# Fitting a helical minibinder to a Thermodesulfobium ferredoxin-like protein

This site asks a binder to cover exposed nonpolar side chains while also accommodating charged residues and the polar backbone of several loops. It belongs to a 4Fe-4S ferredoxin iron-sulfur binding domain-containing protein from Thermodesulfobium, and the binder is an 81-residue helical miniprotein. Every structure and effect on binding described here comes from computation rather than experiment.

Target sequence: MRLKINPKKCIGCQKCMDACKEINNSPESRIFISKNESTESFKITYCTMCGICEKVCPVKAIDRRKGVIDINPDACVGCKTCYYMCPFGAIEMISRQSTHYVKIIAQKCNLCEKNNFVAACAQACPTEAIVQAAAISTE

Starting binder: SKMDVVKEILDYFKKVIKDIAKKTKNPKKEKLVTDFVDLSAEIILDYIEEELDYLDDEYILDILDNFAKSMFRFTKIVLGG

Computed backbone of the complex, before any changes:
Amino acid sequence: MRLKINPKKCIGCQKCMDACKEINNSPESRIFISKNESTESFKITYCTMCGICEKVCPVKAIDRRKGVIDINPDACVGCKTCYYMCPFGAIEMISRQSTHYVKIIAQKCNLCEKNNFVAACAQACPTEAIVQAAAISTE
Amino acid sequence: SKMDVVKEILDYFKKVIKDIAKKTKNPKKEKLVTDFVDLSAEIILDYIEEELDYLDDEYILDILDNFAKSMFRFTKIVLGG
Repeated sequence: MRLKINPKKCIGCQKCMDACKEINNSPESRIFISKNESTESFKITYCTMCGICEKVCPVKAIDRRKGVIDINPDACVGCKTCYYMCPFGAIEMISRQSTHYVKIIAQKCNLCEKNNFVAACAQACPTEAIVQAAAISTE
Repeated sequence: SKMDVVKEILDYFKKVIKDIAKKTKNPKKEKLVTDFVDLSAEIILDYIEEELDYLDDEYILDILDNFAKSMFRFTKIVLGG
């Protein structure tokens, strides 16, 4: 189910970021491409579903369901603990407009839950630098 | 082996962070830092071992570098706050 990354196949086209924004109806991508300026290689920043963020969340806004770690934006209080603790850099702090205030919350990949866990970034990648592992454990 | 090198690097970072936490002479904060560093290192080691076929050395070193940065940041927050 989770993503498998081969950065040597990445050409830097950023189609994965565009697909992530589109499927989540969001101006911010949850996967990020950066270039190593000293080589022809690219770095792909993504969530490995390791669960460190779940273990450190003081308000239990982060849960694991069927191997997918997800943040409940309504429960998140914006403390930044998970953002600081992610060893993969896969969590961003974003602003969310509410009726009467702006709320800062954590955002991370949830493996496209609303797309039946079919990862849009892997589907968009033309070189298979990003593939979705076959986690077909749904019965 | 590659996994032996990864383990040695993780053990080094754990030792450095635990030594920093010990110097504060605050047993509760030291335990919090120590327990979390040990847990996080275990999670990172399991990930690298599971994904070894897909990760090259540069990518593994980047993960270890980010781990170290995250653990030092956590330690600073716990000990400084």

Each variant is built on, and compared with, the best design so far, called the incumbent. Substitutions are always in the binder.

## Y47L and F74V

Y47, on helix 2, hydrogen-bonds to target Y46 and rests against T48 and F88, while F74, on helix 3, covers target M85. The modelled interaction gets much weaker. The variant cannot be placed reliably, perhaps because two aromatic contacts shrink at once.

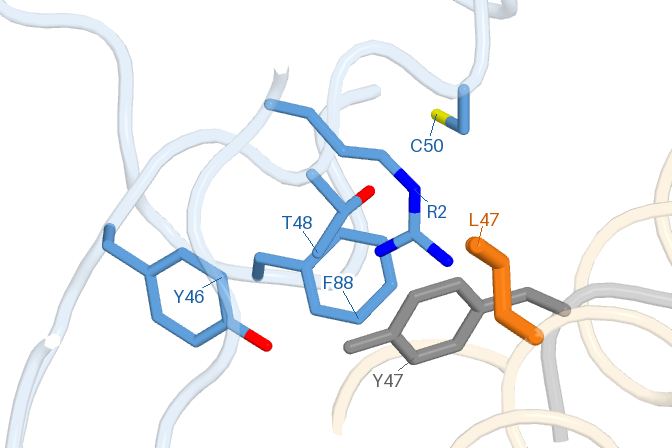
Y47L beside target Y46, T48 and F88, with the old side chain gray, the new one orange and target residues blue. Each close-up shows one of several predicted models, with close polar atoms joined by dashes; the discussion ignores those that don't recur across predictions.

## F36H and I43S

On helix 2, F36 contacts target I52, V56 and M85, and I43 meets target C50 and I52. This variant comes out behind in the prediction, with no dependable binding mode. Polar side chains probably suit this greasy patch poorly.

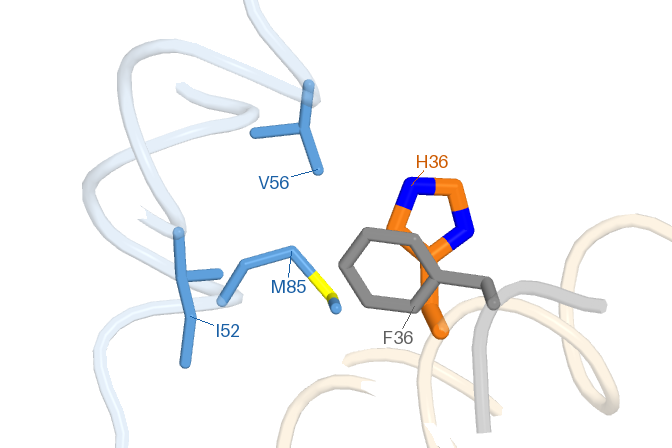
F36H with target I52, V56 and M85.

## I43S and Y54E

Serine again replaces I43 over target C50 and I52, while glutamate replaces Y54, which grazes target I5. The modelled interface deteriorates, and its geometry becomes uncertain. I43S is a shared suspect in this result and the previous one, but is never tested alone.

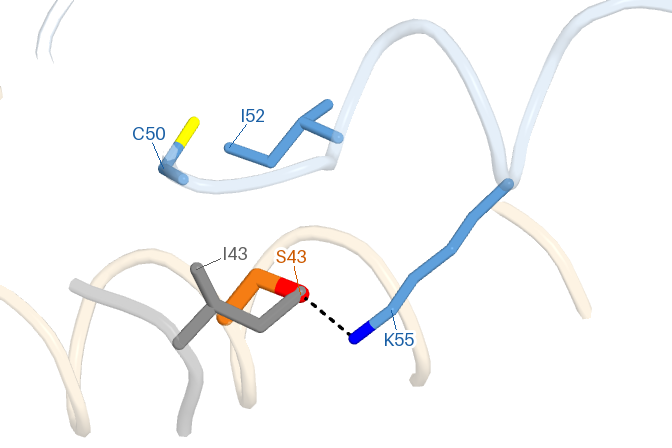
I43S with target C50, I52 and K55.

## L45E and Y47E

L45 has no persistent target contact, whereas Y47 engages target Y46, T48 and F88. The variant is expected to be a weaker binder. No trustworthy arrangement emerges; a carboxylate beside target F88 may be costly, or losing L45 may disturb the binder's fold.

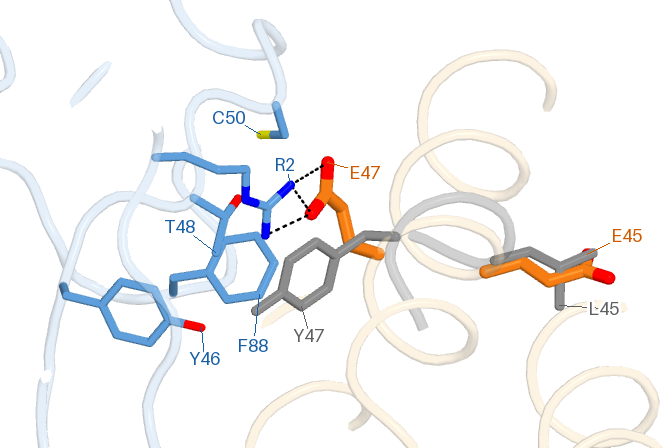
Y47E and L45E, with target Y46, T48 and F88.

## S40Q and R73G

S40 on helix 2 brushes target I52, and R73 on helix 3 leans against target Y84. The prediction is essentially unchanged, so the incumbent stays. Q40 contacts target I52 and hydrogen-bonds to the M85 backbone, while G73 loses touch with the target. Gain and loss may cancel.

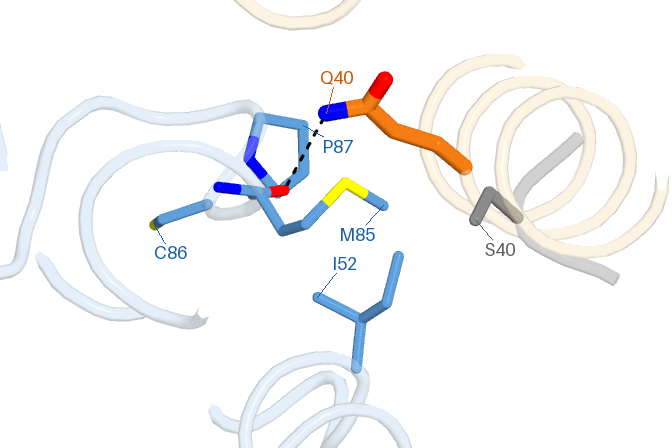
S40Q with target I52, M85 and P87.

## E50D and E58D

E50 forms a salt bridge with target R2, and E58 hydrogen-bonds to target N36. Shortening both leaves the modelled interaction about level, and neither substitution is kept. D50 loses its bridge and D58 merely skims target T39, suggesting that those polar links contribute little.

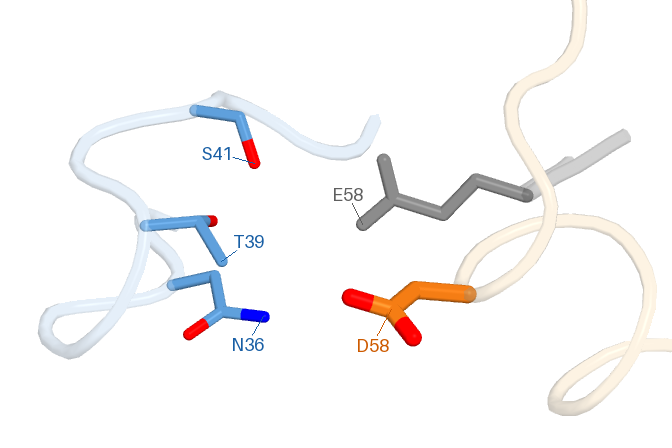
E58D with target N36, T39 and S41.

## N66I and I77W

On helix 3, N66 lies against target P87, while I77 has no regular target partner. The modelled interaction gets weaker. With no reliable placement, contacts cannot tell us whether the branched isoleucine or the bulky tryptophan is responsible.

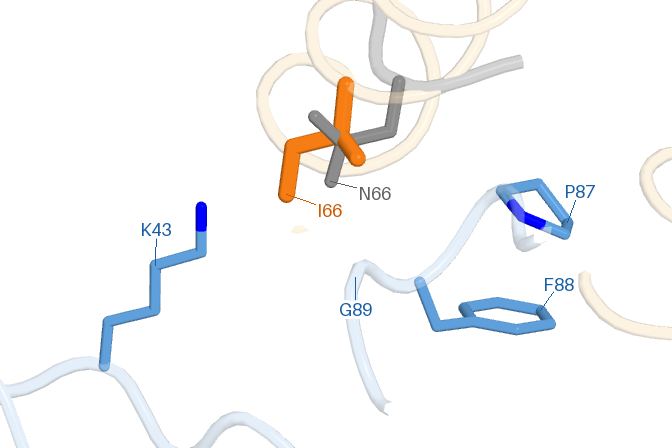
N66I with target K43, P87 and F88.

## E58F and F67L

These substitutions replace E58, the hydrogen-bond partner of target N36, and F67, which just reaches target P87. The prediction is roughly a tie, leaving the incumbent in place. F58 now rests on target N36 and L67 keeps the faint contact, so little seems gained or lost.

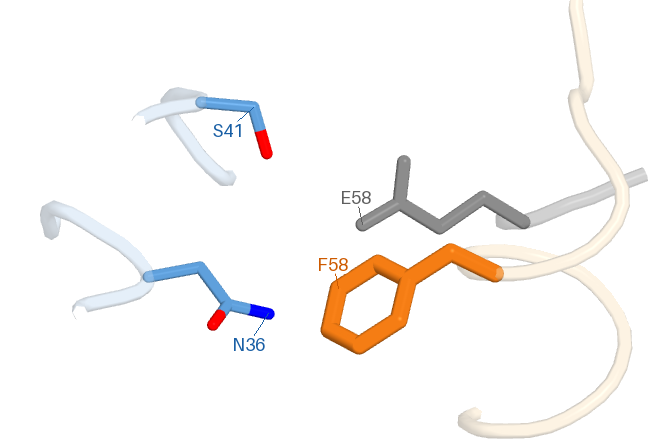
E58F with target N36 and S41.

## Y47L and F67T

Leucine again replaces the ring beside target Y46, T48 and F88, now paired with threonine at the fringe of target P87. The modelled interface deteriorates, leaving no convincing complex. Every variant lacking Y47 has lost ground, which implicates the tyrosine, although each carries a second substitution.

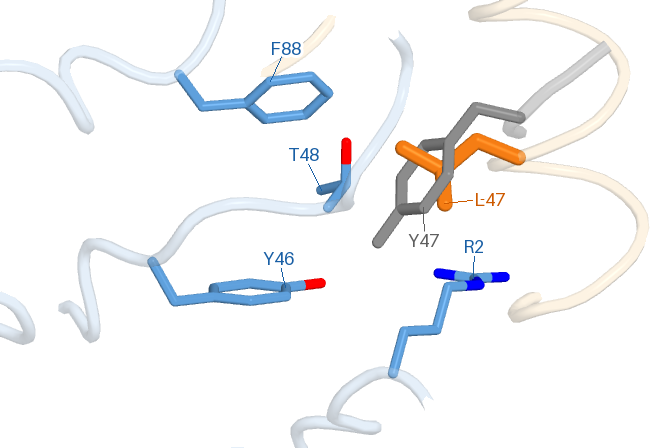
Y47L with target R2, Y46, T48 and F88.

## S70R and F74Y

S70 hydrogen-bonds to the backbone of target Y84, and both S70 and F74 touch target M85. The variant comes out ahead in the prediction and becomes the incumbent.

R70 hydrogen-bonds to the backbone of target Y83 and lies against P87, while Y74 retains the contact with target M85. Binder L39, I43 and L55 gain contacts with target I52, F88 and P7, respectively, although binder E58 loses its hydrogen bond. Arginine plausibly suits this spot because its long stem can pack while its tip reaches backbone carbonyls, but Y74 may contribute too.

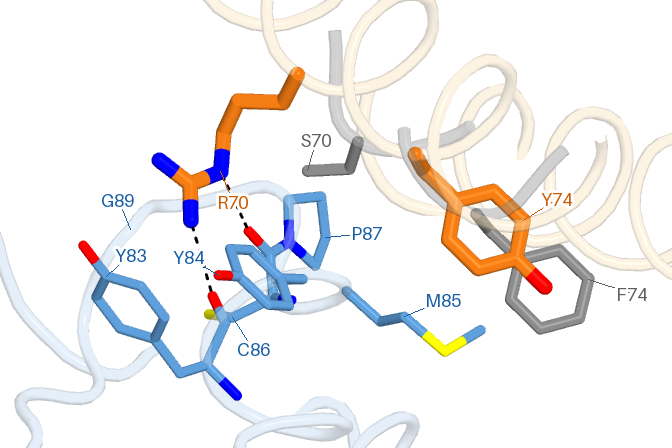
S70R and F74Y with target Y83, Y84, M85 and P87.

## L61M and I63L

In the new incumbent, neither of these helix 3 residues consistently touches the target. The variant is expected to be a weaker binder. L63 reaches target F88, but binder L55 loses target P7, possibly because repacking within the binder shifts that edge of the interface.

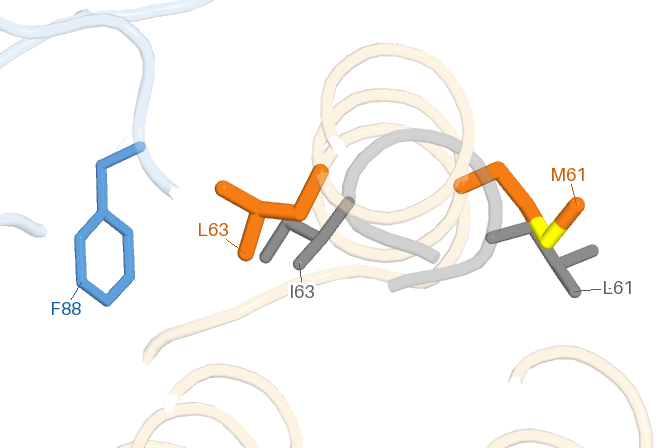
I63L and L61M, with target F88.

## Y54I and Y74F

Y54 now sits against target N6, and Y74 against target M85. The modelled interface deteriorates sharply, and no clear binding mode remains. Phenylalanine at 74 was tolerated in the starting design, which casts suspicion on Y54I, though the Y74 hydroxyl could matter alongside R70.

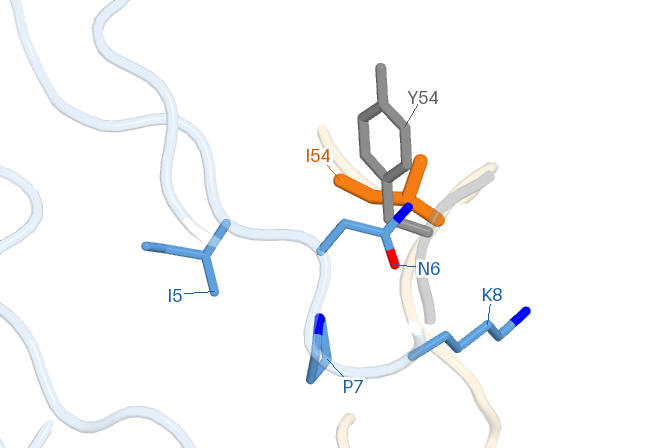
Y54I with target I5, N6, P7 and K8.

## S40T and I43V

S40 lightly touches target I52, while I43, a helical turn away, contacts target C50, I52 and F88. The modelled interaction gets stronger, and both substitutions carry forward.

T40 nestles against target I52 and P87, and V43 keeps all of isoleucine's partners, although binder F36 loses target I52. One side chain gains a carbon as its neighbor gives one up, which may fit the surface better. Unlike serine, valine keeps position 43 nonpolar.

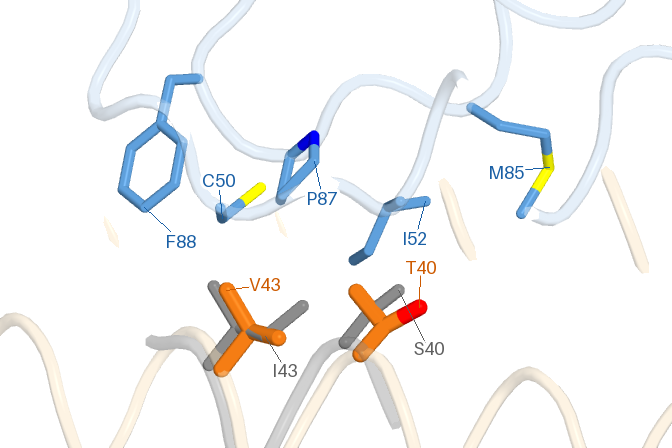
I43V and S40T with target C50, I52, P87 and F88.

## L39D and M71Y

L39 on helix 2 lies against target I52 and K55, and M71 on helix 3 scarcely reaches target M85. The modelled interface improves, making this the incumbent.

D39 forms a salt bridge with target K55, and Y71 settles against target M85. Binder F36, V43 and R70 add contacts with target K55, P87 and G89, respectively. Charge pairing at the rim and broader aromatic coverage could both help, but their shares cannot be separated.

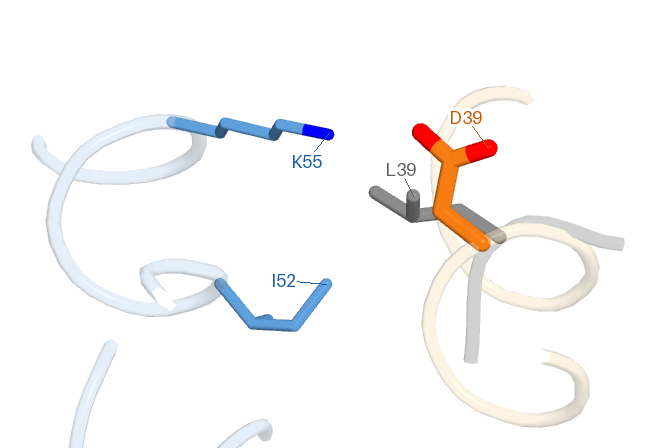
L39D with target I52 and K55.

## R70I and I77L

By now R70 hydrogen-bonds to the backbone of target C86 and P87 and touches Y84, F88 and G89. Binder I77 also meets target Y84. The variant falls far behind in the prediction and has no credible placement. Isoleucine's side chain cannot donate hydrogen bonds, a likely cause, though I77L may add to the loss.

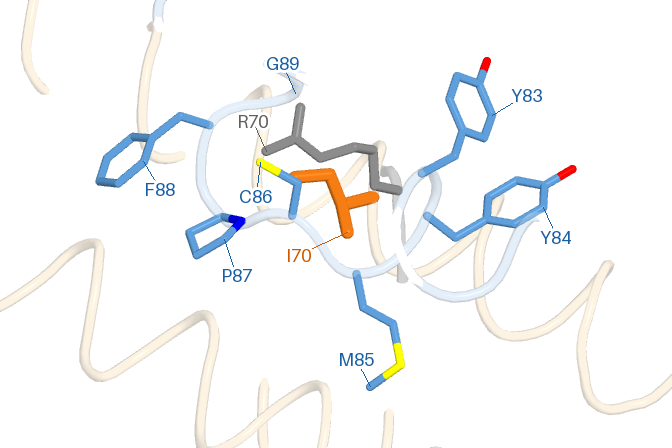
R70I laid onto the earlier design's pose, with target Y84, C86, P87, F88 and G89.

## V5K and T24S

Both positions lie on helix 1, with no lasting target contact. The variant is expected to be a stronger binder, and both substitutions are kept. K5 and S24 do not engage the target either, so contacts do not explain the gain.

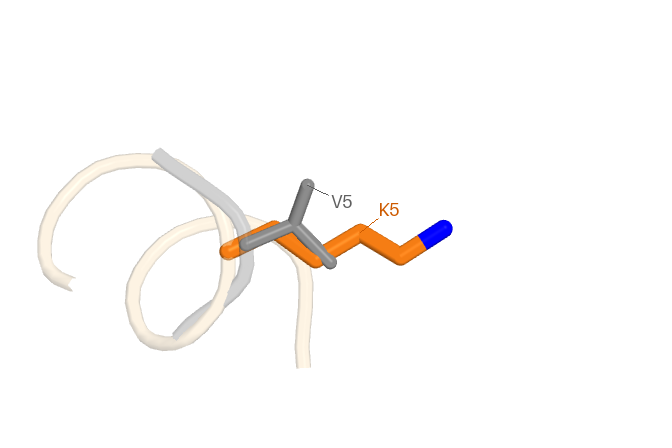
V5K, with no target residue close enough to be drawn.

## What this target wants from a binder

The best design combines V5K, T24S, L39D, S40T, I43V, S70R, M71Y and F74Y. It comes out far ahead of the start in the prediction, with a confidently modelled interface.

Final binder: SKMDKVKEILDYFKKVIKDIAKKSKNPKKEKLVTDFVDDTAEVILDYIEEELDYLDDEYILDILDNFAKRYFRYTKIVLGG

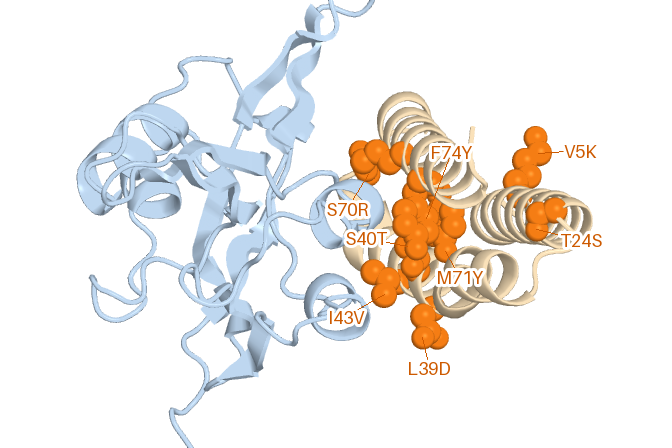
The final complex, with the target pale blue, the binder pale orange and side chains that differ from the start as orange spheres.

The predictions favor a largely nonpolar stripe on helix 2: aromatic F36 over target V56 and M85, compact branched T40, V43 and I44 around target I52, P87 and F88, and Y47 both packing and hydrogen-bonding at target Y46. On helix 3, they favor a long hydrogen-bond donor, R70, at the target's C86 and P87 backbone, with aromatic Y71 and Y74 covering target M85.

Around the rim, binder acids face target lysines: D39 pairs with K55, E50 and E51 with K4, and D62 with K43. Position 58 appears permissive.

The predictions argue against polar replacements at 36 and 43, removing the rings at 47 and 54, and trading R70 for isoleucine. Because substitutions always came in pairs, each of these preferences remains an inference.